The surface this minibinder covers is greasy at its center, where phenylalanine, leucine, valine and proline side chains lie exposed, and positively charged at one side, where arginines stand ready to pair with acids. It belongs to the glycerol-3-phosphate responsive antiterminator from Bacillota, of which the sequence here may be only one domain. Every structure described is a model, and whether a mutation helps or hurts is likewise a computed prediction that no experiment has tested.

Target sequence: MPTSKIVGNQPIVPAPRNSEHFRLALSSTPANSVIALFGDINELPTLVAEASKWRKRLIIHFDLCDGLGKDRAGLKLVAKLGVTAVVTTKAQLVRLAQEEGILVIQRLFLVDSESLRTGLNLLKHTRPDMLEVLPAVVPAPIIANLLTQTRLPVMAGGLLSTRDEVLRVLKSGVTAVSTSRPELWSINEV
Starting binder, 65 residues: MKEFKNPLEAAEELKKLVKEAYKKLYGGELSDKATSTLADIIIKKKGKIKNEAEALEAVKDLFII

Here is the predicted structure of the unmutated complex.
Amino acid sequence: MPTSKIVGNQPIVPAPRNSEHFRLALSSTPANSVIALFGDINELPTLVAEASKWRKRLIIHFDLCDGLGKDRAGLKLVAKLGVTAVVTTKAQLVRLAQEEGILVIQRLFLVDSESLRTGLNLLKHTRPDMLEVLPAVVPAPIIANLLTQTRLPVMAGGLLSTRDEVLRVLKSGVTAVSTSRPELWSINEV
Amino acid sequence: MKEFKNPLEAAEELKKLVKEAYKKLYGGELSDKATSTLADIIIKKKGKIKNEAEALEAVKDLFII
């Protein structure tokens, strides 16, 4: 299984949608990285401090952080606050974030051959540090094609609800699975 | 919360919400075929979508995880 310096070799990356779940992901999971899918610009210092207390990497979904400029100035702020990695859907932010020393997970939405082709064309110009493919429940051949074509670490997420689904996605060759469901954060690979 | 009258109405609302969310997050237009595919995946995964709140939550599970 490929390894990524953003998420290491942990198969589940918690992606909490609220502060209660965020603290649970930090205190009660084996993960070394946590993706915050919530919050605003004012909460960032607290999120960074909490993740640091547990010696875990905070990854923020840059596009979802309210009040944060979706530009170089916003990226400079999050870097200054101590954020080392972001998720973004916006191709134009990938290089800008890397220029500020931030590791980038580019989120791609892949459901068919057309969206795969579009995603691959974007990647010719962005070259992120890792990919996240949504939704994780799409046909395995699409995931396999992406892994073959990009040679980037790939994480998958979205619409996951059961242990068996997570395990099947992990067997497809992705580095990790991201999920907001706390009940899925402690799944051990069999 | 007002329930959808039938599965066709639920599917149409779900498609609308999927297209809106995709445009907000990715800036482009999702094709009608991809939209229908995603709506079908959601329905297969979630079963009956009874009202708009359930449709919105399913779309969030799809795009925000």

The binder is a bundle of three helices. From helix 1, Tyr22 and Tyr26 rest against the target's Phe109. From helix 2, Leu38 reaches target Phe109 and Val111, while Lys45 pairs with target Glu165. Helix 3 brings Glu57 and Asp61 to the target's arginines, then Leu62, Phe63 and Ile64 to its greasy surface, and the chain ends with Ile65. This starting binder is the first baseline.

The first design combines K46Q and F63T. In the baseline, Lys46 on helix 2 sits near target Arg181, a charge like its own, and Phe63 on helix 3 lies against target Phe109 while its backbone hydrogen-bonds to target Arg107. The pair scores far below the baseline, which stays as it is. The model no longer places the binder reliably, so there are no new contacts to read. Swapping a large greasy ring for a small polar side chain is a plausible cause, but the two mutations are not separated.

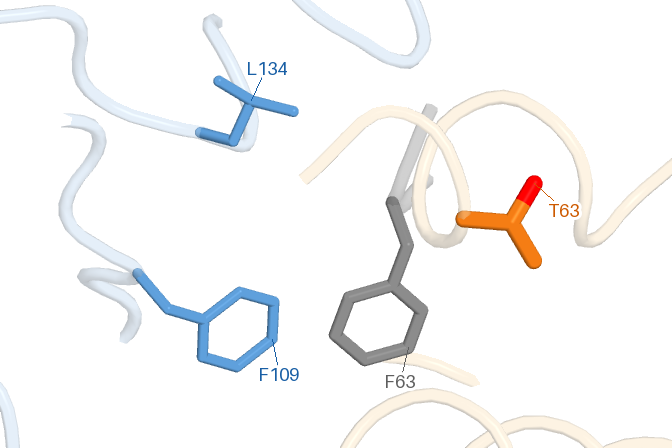
Close-up of F63T, with the old side chain gray, the new one orange and the target's Phe109 and Leu134 blue. Only one of the repeated predictions is pictured each time, with dashes for its possible hydrogen bonds; some don't hold up in repeat predictions, and the text doesn't count them.

The next design carries D61T alone. Asp61, on helix 3, forms salt bridges with target Arg17 and Arg181, and its backbone bonds to that of target Leu159. Binding is predicted to weaken greatly, and the baseline is kept. Thr61 manages only a hydrogen bond to Arg17, and Glu57 loses its own salt bridge to the same arginine. Two new hydrogen bonds from binder Tyr26 do not make up for this. The likely reason is charge: threonine has none to offer the arginines.

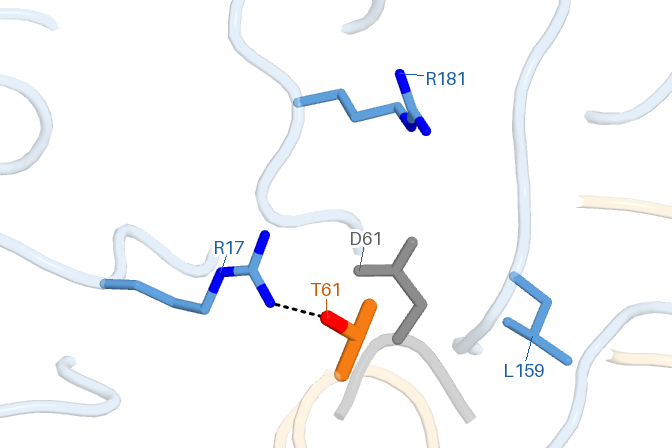
Close-up of D61T beside the target's Arg17, Leu159 and Arg181.

F63I returns to the helix 3 position that lies against target Phe109 and bonds through its backbone to target Arg107. In silico, this design performs on a par with the baseline, and the mutation is not carried forward. Ile63 keeps both contacts. Isoleucine is not aromatic but is still greasy, which is probably enough here.

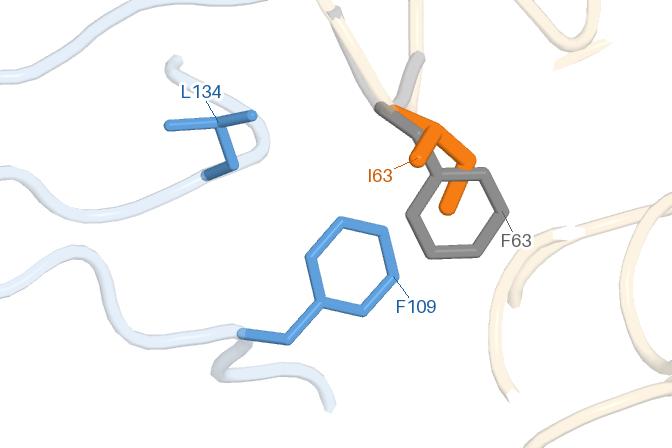
Close-up of F63I facing the target's Phe109 and Leu134.

E57K reverses a charge at the start of the helix 3 contact, where Glu57 forms a salt bridge with target Arg17. This design underperforms the baseline in silico and is set aside. Lys57 finds no lasting partner on the target, binder Tyr22 and Leu38 both come away from Phe109, and Asp61 loses its backbone bond to Leu159. Lysine and arginine are both positive, so repulsion probably contributes.

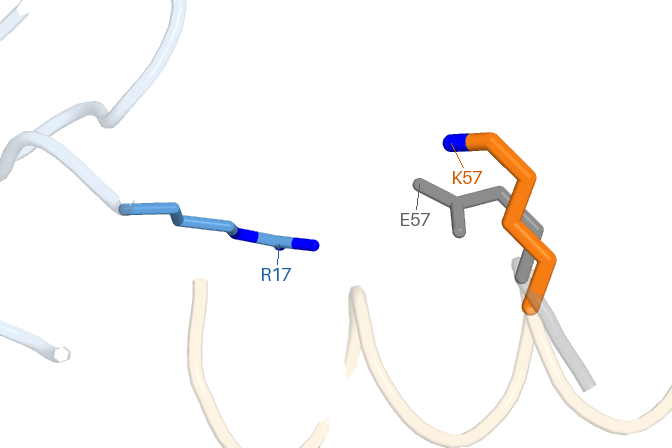
Close-up of E57K near the target's Arg17.

Another design joins L62M and I65V. Leu62, on helix 3, touches target Phe109, Pro135 and Leu159. Ile65, the final residue, nestles among several target residues, including Leu37, Leu134 and Ser178, and its backbone bonds to Arg17 and Ser180. Together the mutations outperform the baseline, and both are carried forward. Met62 keeps Phe109 and Leu159 but gives up Pro135. Val65 keeps its backbone bonds and still meets Leu37, Leu134 and Gly157. Asp61 trades its salt bridge with Arg17 for a side-chain hydrogen bond to the backbone of Leu159. Both new side chains remain greasy, as the surroundings seem to ask, but the contacts do not show which one brings the gain.

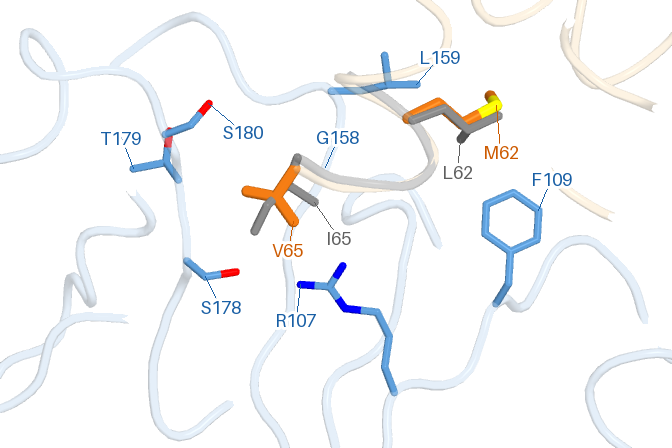
Close-up of L62M and I65V among target residues that include Phe109, Leu159, Thr179 and Ser180.

On this new baseline, E57Y replaces the acid that pairs with target Arg17 with a bulky, neutral ring. The design scores below the baseline, which does not change. Tyr57 only grazes Arg17 and Arg181. Asp61 regains its salt bridge with Arg17 but loses its side-chain bond to Leu159, and Val65 leaves Leu37. With contacts both won and lost, the cause remains unclear.

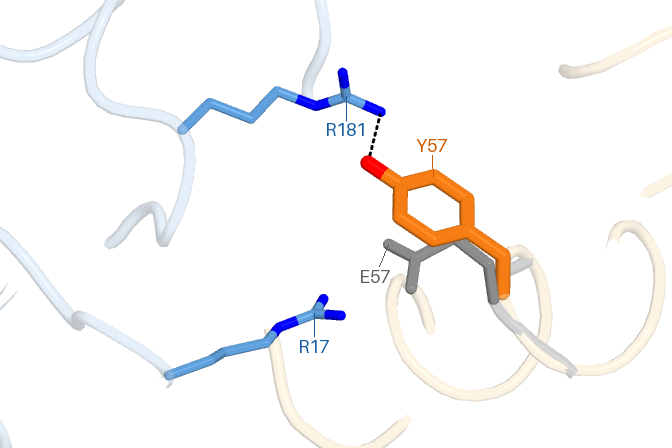
Close-up of E57Y with the target's Arg17 and Arg181.

T37S and K48F come together in the next design. Thr37 is on helix 2 and Lys48 in the loop after it, and neither has a lasting contact with the target. The design scores level with the baseline, and neither mutation is kept. Ser37 and Phe48 also stay clear of the target, which fits the flat result.

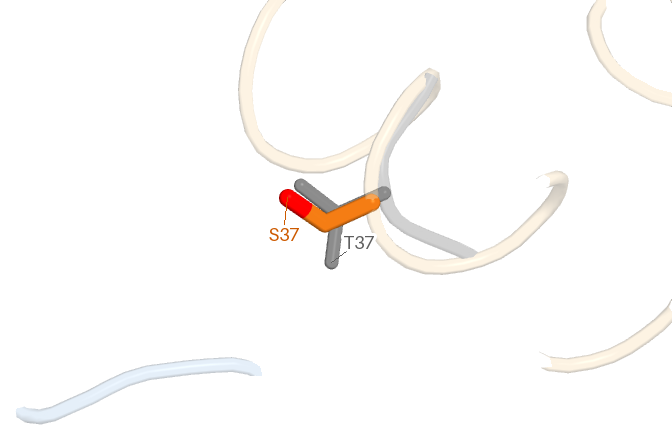
Close-up of T37S, where no target residue is close enough to be drawn.

Y26F and V65L are tested as a pair. Tyr26, on helix 1, lies against target Thr89 and Phe109. Val65 meets Leu37, Leu134, Gly157 and Thr179, with backbone bonds to Arg17 and Ser180. The pair is predicted to weaken binding, so the baseline holds. Phe26 keeps its old contacts and adds Arg107 and Leu108, whereas Leu65 loses all of its own and lies against target Leu64 instead. The visible damage is at the chain's end, but leucine is as greasy as valine and the mutations were not tried separately, so the cause stays open.

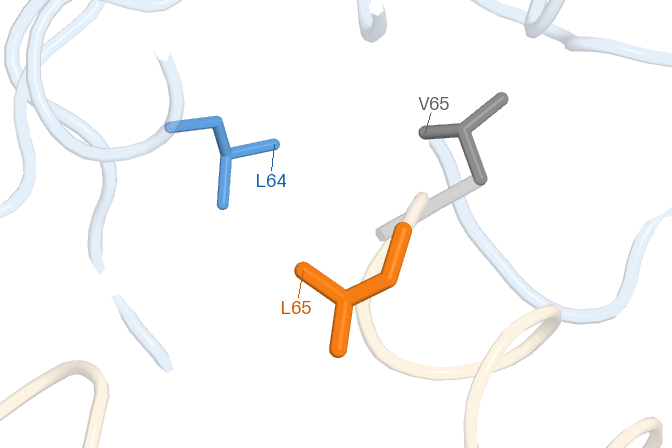
Close-up of V65L near the target's Leu64, with the old binder laid onto the new pose.

Y22F removes only a hydroxyl from the helix 1 ring that rests against target Phe109. The result is indistinguishable from the baseline, which is retained. Phe22 makes the same contact, so the hydroxyl probably matters little here.

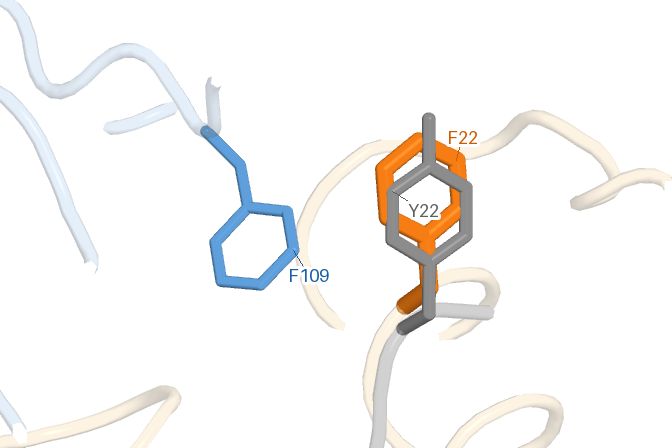
Close-up of Y22F against the target's Phe109.

I64Y changes a helix 3 residue that touches target Leu37 and bonds through its backbone to Arg107. This design falls far below the baseline in silico and goes no further. Tyr64 turns up against target Leu64, without the bond to Arg107. Its neighbor Val65 also loses Leu37 and its backbone bond to Arg17. A ring this much larger than isoleucine probably does not fit without disturbing the end of the helix.

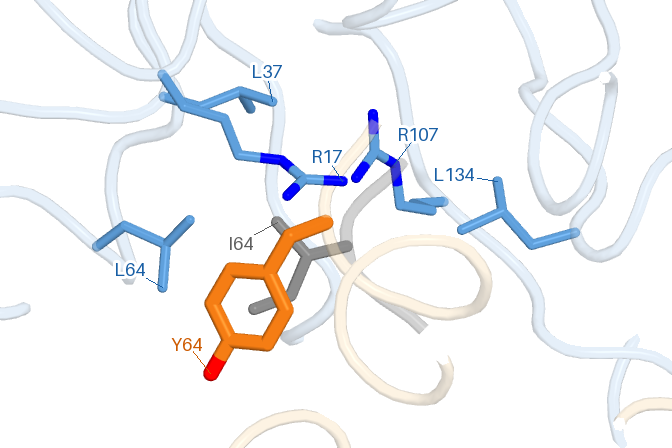
Close-up of I64Y among the target's Arg17, Leu37, Leu64, Arg107 and Leu134.

A58I and D61N are made together on helix 3. Ala58 brushes target Leu159. Asp61 holds a salt bridge with Arg181 and bonds to the backbone of Leu159 through both its side chain and its own backbone. The design is predicted to bind far more weakly, and the baseline stands. Ile58 loses its slight contact, and Asn61 shifts to Arg17, leaving Leu159 and Arg181. Binder Leu25 and Glu57 lose their polar contacts as well. Asparagine carries no negative charge, a likely part of the loss, though A58I may share the blame.

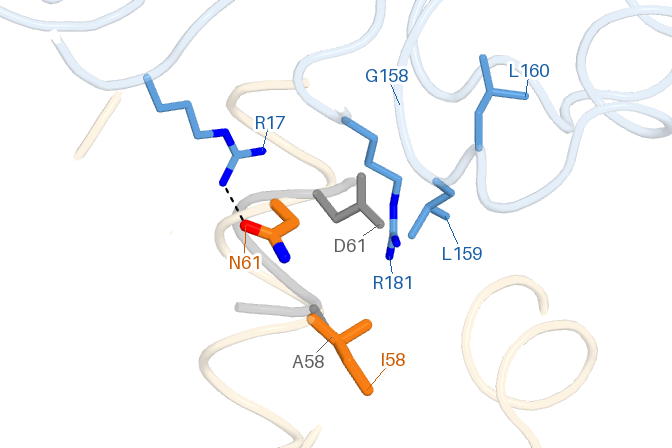
Close-up of A58I and D61N with target residues that include Arg17, Leu159 and Arg181.

M62V shortens the helix 3 side chain that touches target Phe109 and Leu159. Alone, it scores above the baseline and becomes part of it. Val62 keeps Leu159 and exchanges Phe109 for Pro135. Elsewhere, Leu30 reaches Phe109, Thr37 reaches Val111, and Asp61 regains its salt bridge with Arg17 while losing its side-chain bond to Leu159. Valine is still greasy, which suits the site, but the contacts do not clearly explain why it does better than methionine.

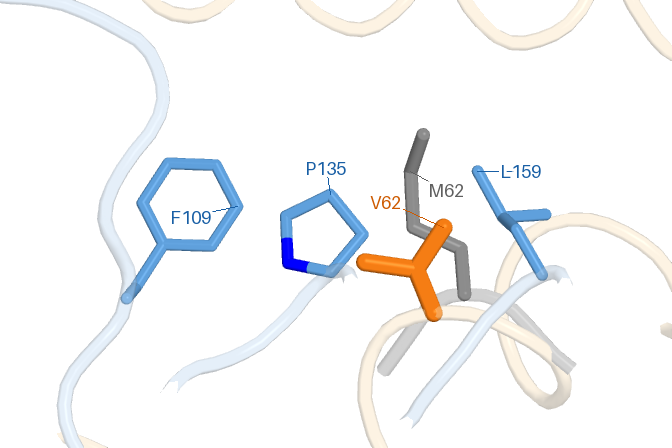
Close-up of M62V with the target's Phe109, Pro135 and Leu159.

A34G and L38I fall on helix 2, where Ala34 grazes target Val111 and Asp112 and Leu38 lies against Phe109 and Val111. The pair neither gains nor loses against the baseline, and neither mutation is adopted. Gly34 touches the same residues, and Ile38 keeps its contacts and adds Pro135. Isoleucine matches leucine in size and greasiness, which probably explains the even result.

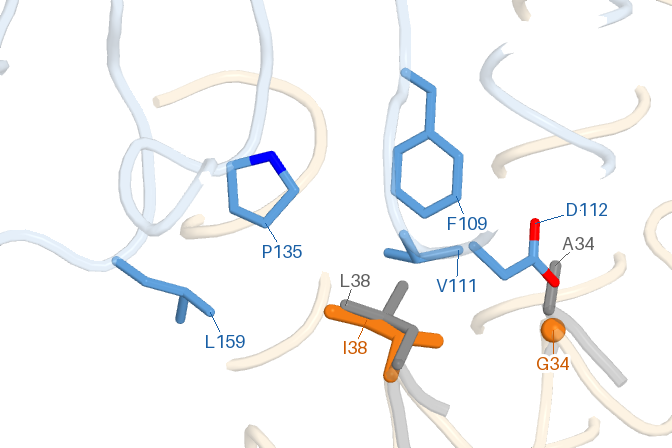
Close-up of A34G and L38I near the target's Phe109, Val111, Asp112, Pro135 and Leu159.

Y22M and L25N both alter helix 1. Tyr22 rests against target Phe109, and the backbone of Leu25 bonds to Thr89 and Lys90. Together they underperform the baseline, which is unchanged. Met22 still reaches Phe109, but Asn25 keeps only the bond to Thr89. The loss of an aromatic ring or the arrival of a polar side chain could each contribute, and this design cannot tell them apart.

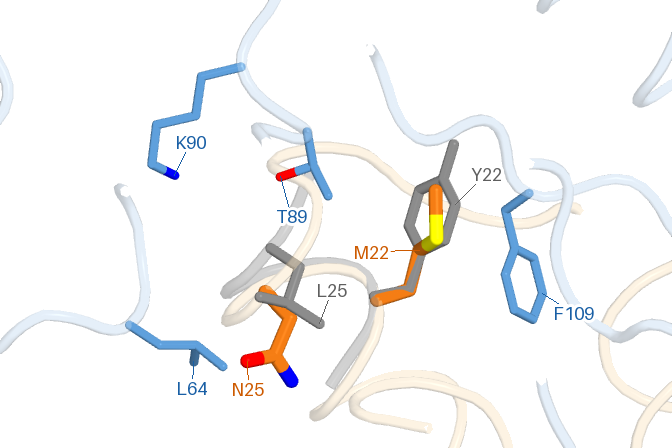
Close-up of Y22M and L25N with the target's Leu64, Thr89, Lys90 and Phe109.

L38A and V62M trim one greasy contact and lengthen another. Leu38 touches target Phe109 and Val111, and Val62 touches Pro135 and Leu159. The pair is predicted to strengthen binding, and both mutations enter the baseline. Ala38 now only skims its old partners, while Met62 reaches Phe109, Pro135 and Leu159 together. Binder Ser31 also gains a hydrogen bond to target Glu114. The smaller alanine may leave room for the longer methionine, though neither mutation is tested alone.

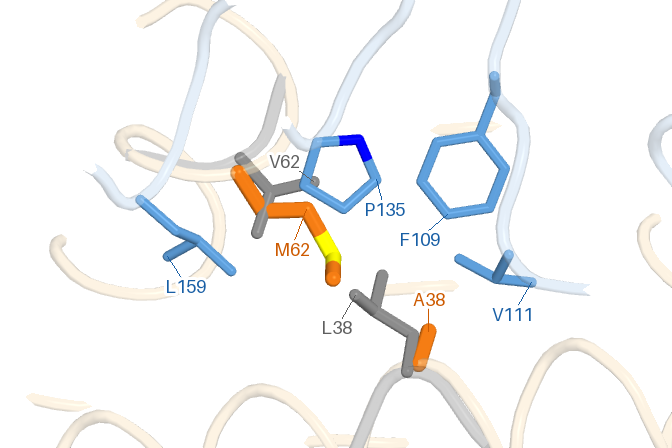
Close-up of L38A and V62M around the target's Phe109, Val111, Pro135 and Leu159.

E57G strips the side chain that forms a salt bridge with target Arg17. The design matches the baseline in silico and does not replace it. Gly57 has no lasting contact, and Asp61 loses its salt bridge with Arg181 too. The remaining contacts apparently compensate, and glycine at least adds neither bulk nor a clashing charge.

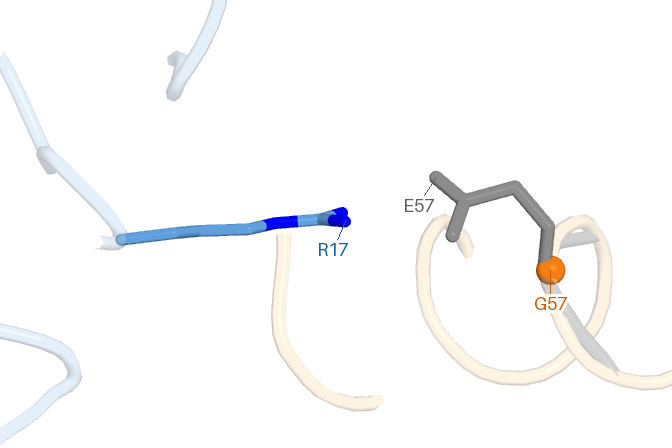
Close-up of E57G near the target's Arg17.

K24Y and M62K are paired next. The backbone of Lys24, on helix 1, bonds to target Lys90, and Met62 touches Phe109, Pro135 and Leu159. The design scores far below the baseline and is dropped. Tyr24 has only faint contacts around Lys90, and Lys62 loses Phe109. A positive charge is probably costly on such a greasy patch, but K24Y may also contribute.

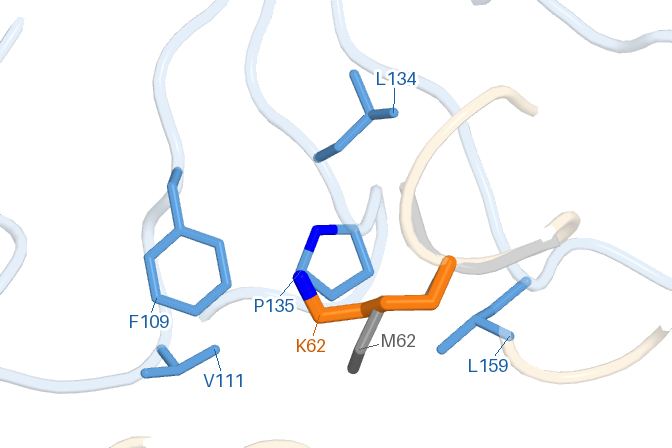
Close-up of M62K among the target's Phe109, Val111, Leu134, Pro135 and Leu159.

The best design is therefore the starting binder with L38A, L62M and I65V, and it is predicted to bind far more strongly than the start.

Final binder: MKEFKNPLEAAEELKKLVKEAYKKLYGGELSDKATSTAADIIIKKKGKIKNEAEALEAVKDMFIV

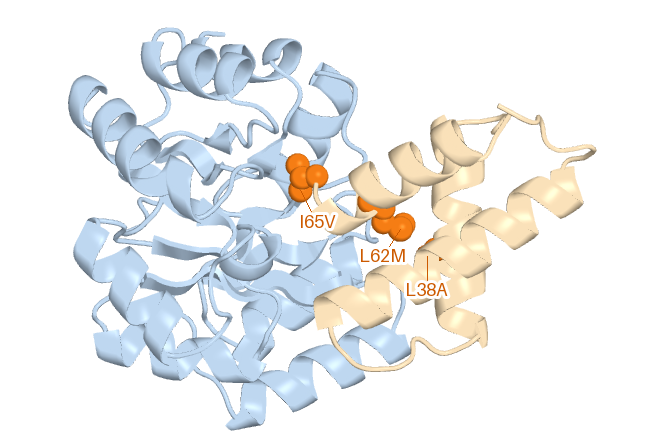
The whole final complex, with the target pale blue, the binder pale orange and the side chains that differ from the start shown as orange spheres.

What the predictions favor is a greasy core flanked by a well-placed acid. Position 62 wants a greasy side chain against the target's Phe109, Pro135 and Leu159. Leucine, methionine and valine all serve, with the preference between the last two depending on the rest of the design, while lysine appears only in a much weaker pair. Position 63 accepts phenylalanine or isoleucine, and threonine there is suspect. Position 64 should stay isoleucine rather than tyrosine. At position 22, tyrosine and phenylalanine are equivalent, and methionine is doubtful. At position 38, leucine and isoleucine look interchangeable, and alanine works alongside Met62. The chain's end does well with valine, while leucine was tried only in a weaker pair.

Asp61 is the acid to protect: threonine alone costs a great deal, and asparagine does too in company with A58I. Glu57 is more forgiving, since glycine does as well, but lysine and tyrosine are best avoided there. In short, keep the center greasy, keep the negative charge at 61 facing the target's arginines, and be wary of adding positive charge or bulk along helix 3.